# Nanobody edits against a putative zinc ribbon domain-containing protein

This site on a putative zinc ribbon domain-containing protein from Chloroflexota combines a largely nonpolar helical face with loops bearing cysteines, polar groups and charges of both signs. A binder has to cover the oily surface while accommodating its polar neighbours.

Target sequence: MTSPAAPVCQSCAMPMTKTEEHGTQADGSVHDEYCTYCYQKGAFVTPDQTMESMADFISSMIPAEAIPEGSDAAATARQTLADLKRWQ

Starting nanobody sequence: QVQLQESGGGLVQPGGSLRLSCAASGDISSFYLSGWYRQSPGKQRELVATIISTAGKDHVYSVKGRFTISRENAKNAWYLQMNSLKPEDTGVYYCHAFRLFSPESWGQGTQVTVSS

In silico complex, binder last:
Amino acid sequence: MTSPAAPVCQSCAMPMTKTEEHGTQADGSVHDEYCTYCYQKGAFVTPDQTMESMADFISSMIPAEAIPEGSDAAATARQTLADLKRWQ
Amino acid sequence: QVQLQESGGGLVQPGGSLRLSCAASGDISSFYLSGWYRQSPGKQRELVATIISTAGKDHVYSVKGRFTISRENAKNAWYLQMNSLKPEDTGVYYCHAFRLFSPESWGQGTQVTVSS
């Protein structure tokens, strides 16, 4: 039986492997599903963000040289994000 | 910021092989990019290979088929296997890492020299 992969943030898909990478609920306790960059003290840091703007942000951080020719990093990010709870 | 340290460089004859290692000071499981760049004298630093990790899946990219990149999360390390080395592969090889919401990290470099 293989262990599941580290949980990913349900807003930005960042893997959360340490407690401090998790976001916080209103009482300061650890949030199981969102990372600290997306969710703090019971609320999203950028509550008006769209899935498209998040996908664009993620893809813009990946150096173009690291992307195989003919692939579309923004489209891959959108497909990944579409399955996350925040955007459903 | 995570500290990165390369090892495994050295002098090798044409046709030979080397395996470079990048050791990180912390957990690498959250890295979006874990890669290798090189810089020859008088040239700009260029990408050699990288692993792109999204949503728990790794996508491997290598500029040359003679070079293979791999990552071991349990050891906080990734590697560049270089085969069939040519004099043009001579340069300083740097490991590179990037995670969301953080500045990218670079190692100090390890010299690879391919000469008869």

All structures and binding outcomes here were computed, and none was measured. Numbering runs sequentially along each chain rather than following an antibody scheme.

Initially, the binder's CDR1 loop lay against target Cys12, Thr17, Lys18 and Ile58, and CDR3 met target Cys12, Glu21, Tyr37, Phe57 and Met61. CDR2 and the framework touched target Glu65, Ala66 and Pro68. Each trial edited the best design so far, called the reference.

## Trial 1: T50Y and R99L

Predicted binding after T50Y and R99L was weaker, and the edits were dropped. In CDR2, Thr50 had only grazed target Ala66, while Arg99 in CDR3 had formed a salt bridge with target Glu21 and a hydrogen bond to target Tyr37. Leucine can make neither bond, and tyrosine may have crowded position 50, but no reliable pose emerged to separate these explanations.

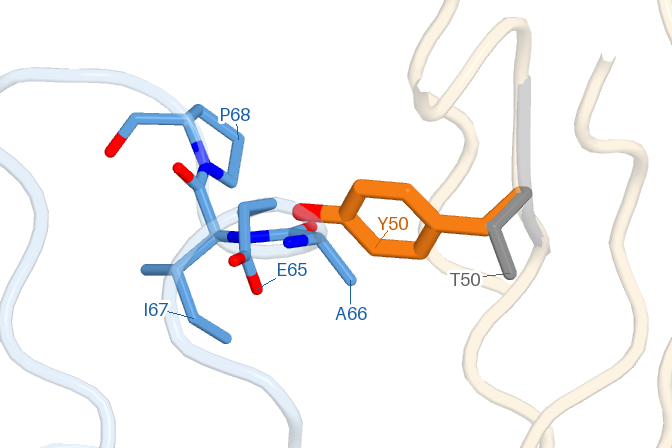
T50Y laid onto the reference pose near target Glu65 to Pro68, with the old side chain gray, the new one orange and target residues blue. In every panel, a dashed line is a polar contact in that particular model; the text goes by what most predictions agree on, which may be fewer bonds.

## Trial 2: S30Y and I52V

The S30Y/I52V variant had a predicted affinity similar to that of the reference and was not kept. In CDR1, Tyr30 packed on target Pro15, which serine had only brushed. In CDR2, Val52 met target Ile62 where isoleucine had met Ala66, and binder Leu100 reached target Ile58. The new nonpolar contacts brought no evident net benefit.

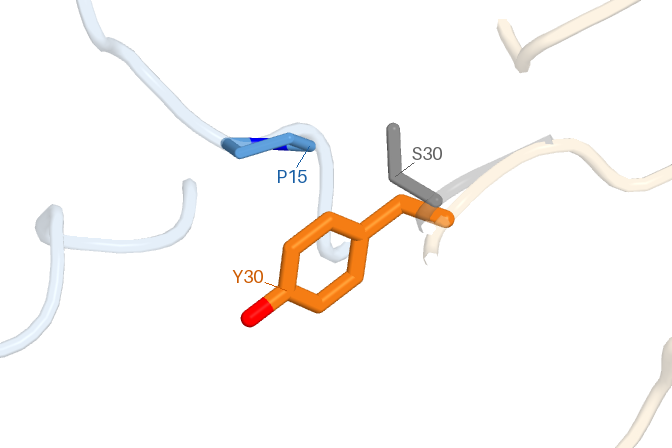
S30Y beside target Pro15, with the old binder laid onto the new pose.

## Trial 3: T50W and F98Y

The T50W/F98Y variant was predicted to engage the target less strongly than the reference did, and was discarded. Thr50 had lain at the edge of target Ala66, and Phe98 in CDR3 had rested on target Met61. The variant could not be placed with confidence. As in trial 1, a large ring at position 50 was a plausible but unisolated cause.

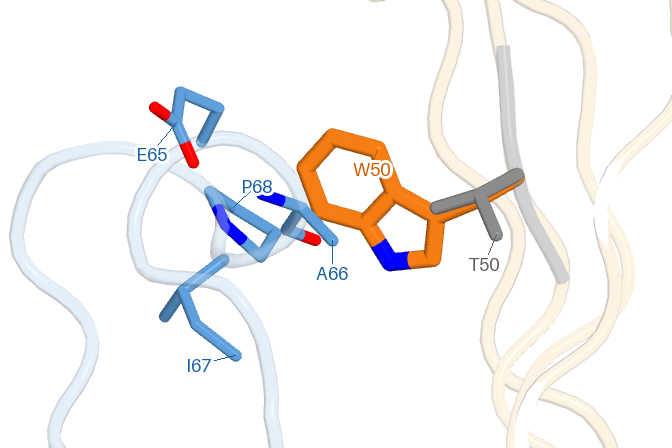
T50W laid onto the reference pose near target Glu65, Ala66, Ile67 and Pro68.

## Trial 4: F98Y

Predicted binding after F98Y alone was much stronger, and this variant became the reference. Tyrosine kept the packing on target Met61, while binder Tyr32 gained a hydrogen bond to the backbone of target Ile58. The added hydroxyl had no identified partner, so the benefit may have come from reseating the loops. The result also implicated T50W in the preceding loss.

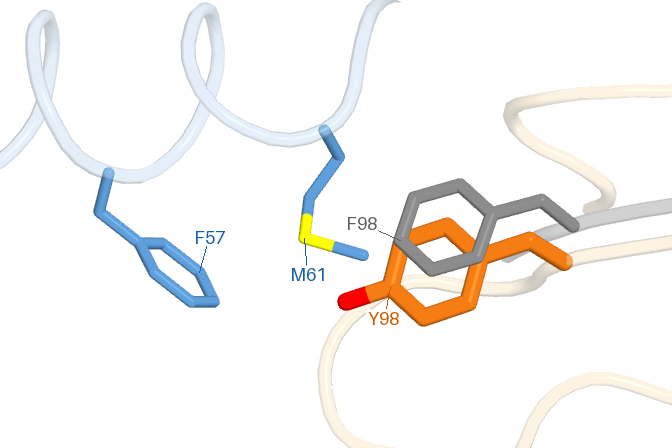
F98Y with target Phe57 and Met61.

## Trial 5: D27N

The D27N variant had a far lower predicted affinity than the reference and was rejected. Asp27 in CDR1 had been hydrogen-bonded to target Thr17, and the variant yielded no dependable pose. Asparagine is similar in size but neutral, which suggested that the negative charge mattered beside target Thr17 and Lys18.

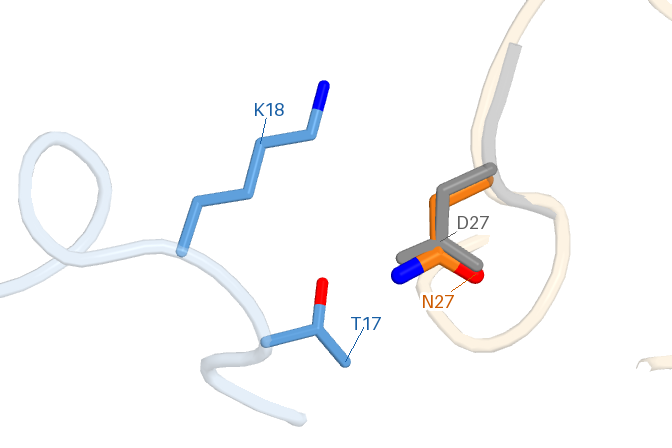
D27N laid onto the reference pose near target Thr17 and Lys18.

## Trial 6: D27L and F101L

The D27L/F101L variant was modelled to engage the target much less strongly, and the reference stood. Leu27 could not replace the hydrogen bond to target Thr17. In CDR3, leucine removed the Phe101 ring that had packed on target Cys12, Tyr37 and Phe57. The pose was uncertain, and either edit could have been responsible.

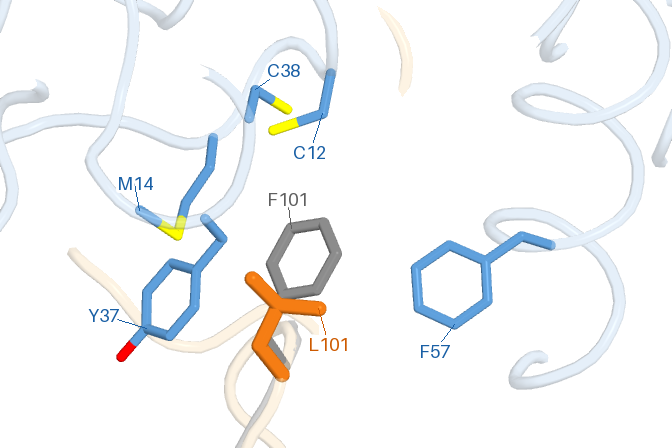
F101L laid onto the reference pose near target Cys12, Met14, Tyr37, Cys38 and Phe57.

## Trial 7: F101Y

Predicted binding after F101Y was stronger, and the edit was carried forward. Tyrosine preserved the contacts with target Cys12, Tyr37 and Phe57 and extended them to Met14. Binder Leu100 also settled against target Phe57 and Ile58, and binder Glu104 against target Met61. The slightly longer side chain probably filled this aromatic and sulfur-rich patch more completely.

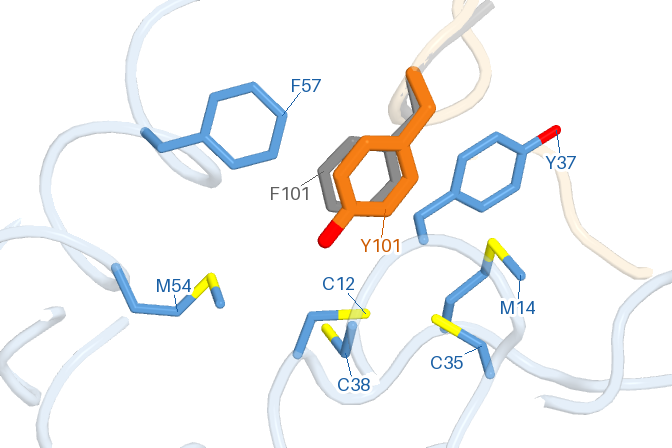
F101Y among target Cys12, Met14, Tyr37 and Phe57.

## Trial 8: R99K and Y101F

Predicted affinity was lower for the R99K/Y101F variant, which was set aside. Lys99 formed a salt bridge with target Glu21, which arginine had by then only skirted. Phe101, however, lost target Met14, and binder Leu100 and Glu104 left target Phe57 and Met61, respectively. The salt bridge apparently did not compensate for reversing the previous gain.

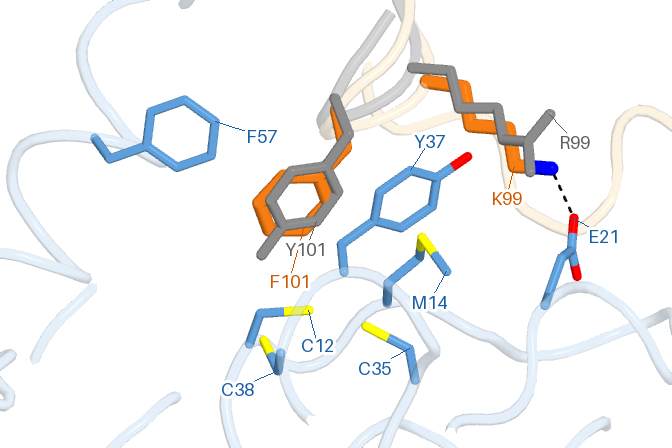
R99K and Y101F with target Cys12, Met14, Glu21, Tyr37 and Phe57.

## Trial 9: Y32V and Y101F

The Y32V/Y101F variant was predicted to engage the target far less strongly than the reference did, and was not retained. Tyr32 had packed on target Ile58 and Ile62 and bonded to the Ile58 backbone, whereas valine touched only Met61. Phe101 again lost target Met14. The drop exceeded that in trial 8, hinting that the ring at position 32 mattered, although Y32V was not tested alone.

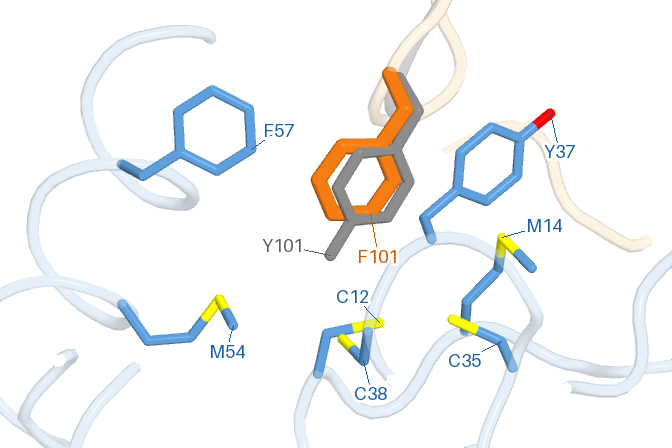
Y101F with target Cys12, Met14, Tyr37 and Phe57.

## Trial 10: A55P

Predicted binding after A55P was much weaker, leaving the reference unchanged. In CDR2, proline packed on target Val8, Ala13 and Thr80, which alanine had scarcely reached, but the pose shifted. The binder's framework gained contacts with target Glu65, Ala66 and Pro68, while binder Asp27 lost its bond to target Thr17 and binder Tyr32 left target Ile58. In this background, better local packing seemed to come at the expense of CDR1.

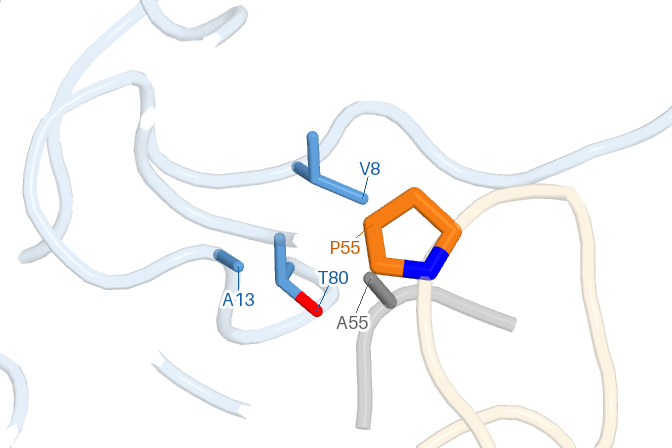
A55P with target Val8, Ala13 and Thr80.

## Trial 11: D27Y

The D27Y variant had a far lower computed affinity and was dropped. Aspartate had bonded to target Thr17 and packed on Lys18, but tyrosine found no stable partner. Binder Tyr32 also lost its bond to target Ile58. As with asparagine, removing the carboxylate appeared to unsettle the interface.

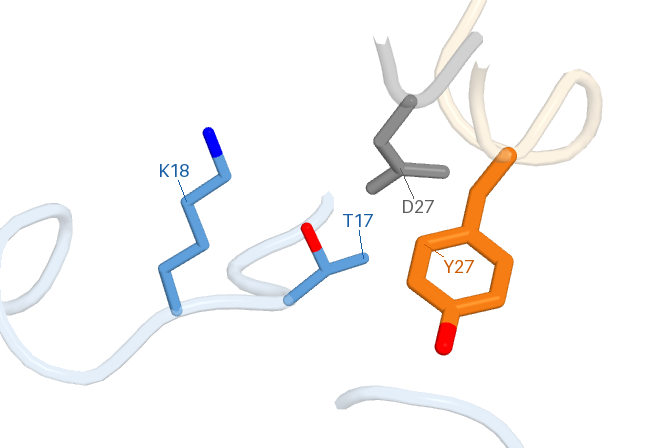
D27Y near target Thr17 and Lys18.

## Trial 12: Y32F

The Y32F variant was predicted to engage the target about as strongly as the reference did, and was not adopted. Phenylalanine gave up the hydrogen bond to target Ile58, kept the packing on Ile58 and Ile62, and added Met61. Some neighbouring contacts lapsed. The hydroxyl thus looked dispensable when the ring remained.

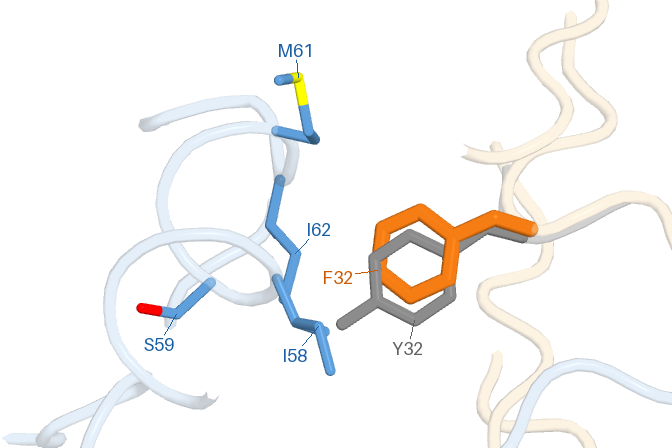
Y32F with target Ile58, Ser59, Met61 and Ile62.

## Trial 13: S30D and Y32F

Predicted binding after S30D and Y32F was stronger, and both edits entered the reference. Unlike the loosely placed serine, Asp30 formed a salt bridge with target Lys18, despite lying near the like charge of target Glu21. Binder Asp27 also paired with Lys18, and binder Ser29 bonded to target Thr17. Phe32 stayed on target Ile58 and Ile62. Because Y32F alone had made little difference, the added negative charge was the likely source of the gain.

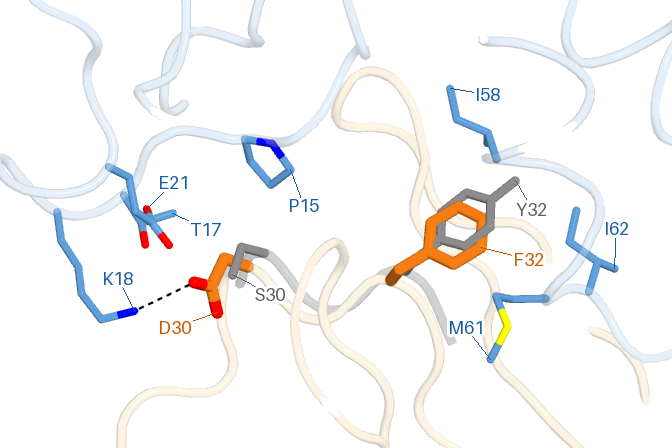
S30D and Y32F with target Thr17, Lys18, Glu21, Ile58 and Ile62.

## Trial 14: G56S and R99F

Predicted affinity was far lower for the G56S/R99F variant, which was rejected. Gly56 in CDR2 had grazed target Val8, and Arg99 had sat near the like charge of target Lys18. Neither replacement made a lasting contact, and binder Asp27 lost its salt bridge with Lys18. Removing a possible repulsion was therefore not enough, and the contacts did not reveal which edit caused the loss.

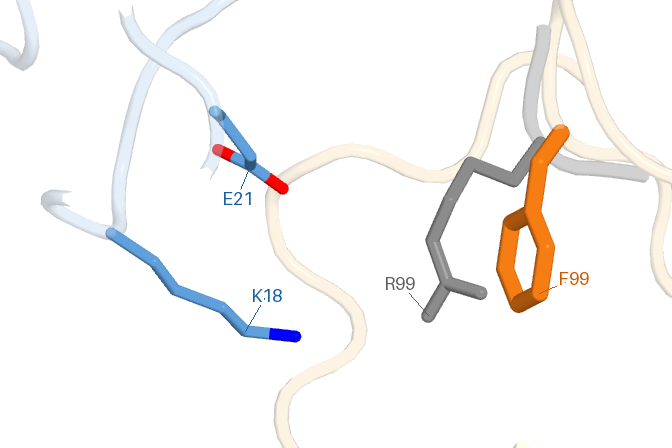
R99F near target Lys18 and Glu21.

## Trial 15: D27Y and L33N

The D27Y/L33N variant was modelled to engage the target much less strongly than the reference did, and was discarded. These CDR1 edits removed the carboxylate paired with target Lys18 and put a polar amide where leucine had packed on target Met61. No trustworthy pose resulted. D27Y had already been costly alone, so the effect of L33N remained unknown.

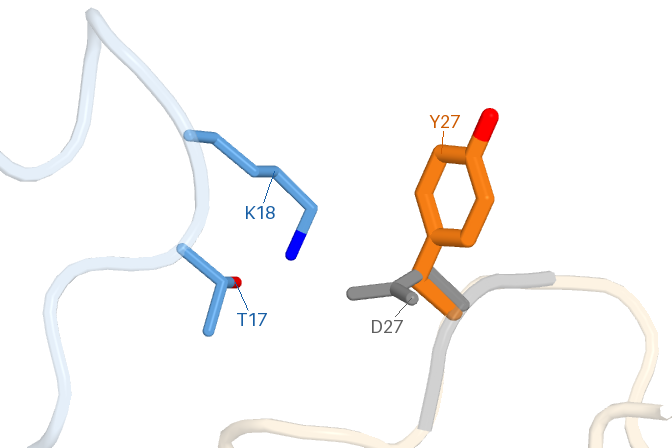
D27Y laid onto the reference pose near target Thr17 and Lys18.

## Trial 16: Y101R

Predicted binding after Y101R was much weaker, and tyrosine was retained. Arginine still lay against target Tyr37 and Phe57 but lost Cys12 and Met14. In CDR1, Asp27 and Ser29 lost their bonds to target Lys18 and Thr17, respectively. A flexible, charged side chain was probably a poor match for this largely nonpolar patch.

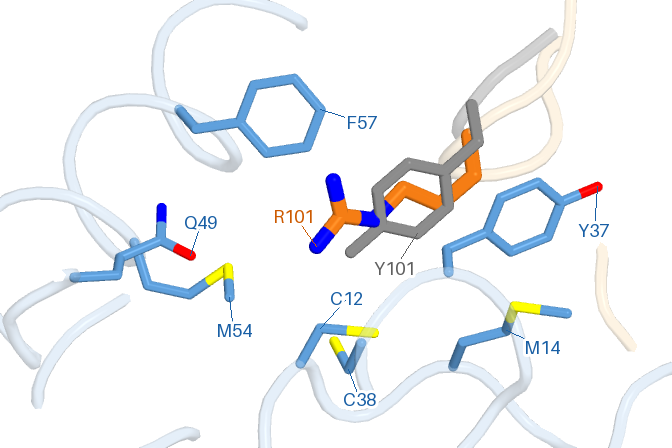
Y101R with target Cys12, Met14, Tyr37 and Phe57.

## Trial 17: A55P and Y98L

The A55P/Y98L variant had a higher predicted affinity and became the reference. Proline, which lacks an amide hydrogen, replaced alanine's backbone hydrogen bond to target Ala13 with packing on Val8, Ala13 and Thr80. Leu98 remained on target Met61 and was joined there by binder Phe32, while binder Ser29 left target Thr17. The contrast with trial 10 could reflect Y98L, the revised CDR1 or both, so neither edit could be credited alone.

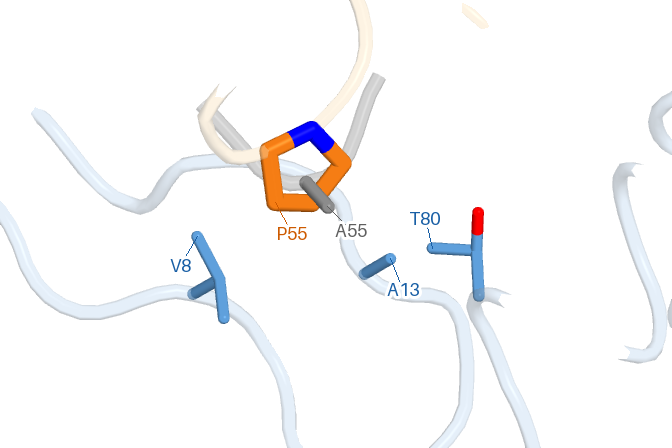
A55P against target Val8, Ala13 and Thr80.

## What the target wants from a binder

The best design carried S30D, Y32F, A55P, F98L and F101Y relative to the start. It had a confidently modelled interface and far stronger predicted binding than the starting nanobody.

Final sequence: QVQLQESGGGLVQPGGSLRLSCAASGDISDFFLSGWYRQSPGKQRELVATIISTPGKDHVYSVKGRFTISRENAKNAWYLQMNSLKPEDTGVYYCHALRLYSPESWGQGTQVTVSS

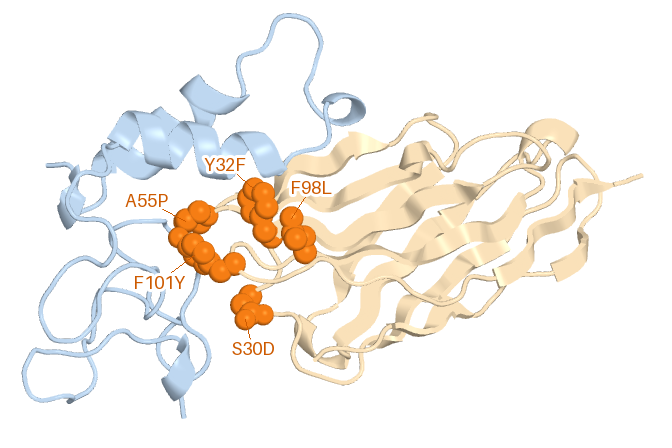
The final complex, with the target pale blue, the binder pale orange and side chains that differ from the start as orange spheres.

The predictions favored a nonpolar core with an acidic edge. At binder position 101, tyrosine best covered target Cys12, Met14, Tyr37 and Phe57. Position 32 suited either aromatic ring tested against target Ile58 and Ile62. Binder Leu98 and Leu100 completed the packing around target Met61, although tyrosine had also served well at 98. At the edge, aspartates at binder positions 27 and 30 suited target Thr17 and Lys18. Proline at 55 was favored only in the later sequence context.

The predictions argued against removing the charge at binder position 27, placing arginine at 101 or adding a large ring at 50. Replacing binder Arg99 or shrinking the rings at 32 and 101 also accompanied losses, but only in combined edits. New local contacts were a poor guide when CDR1 lost its hold on the target.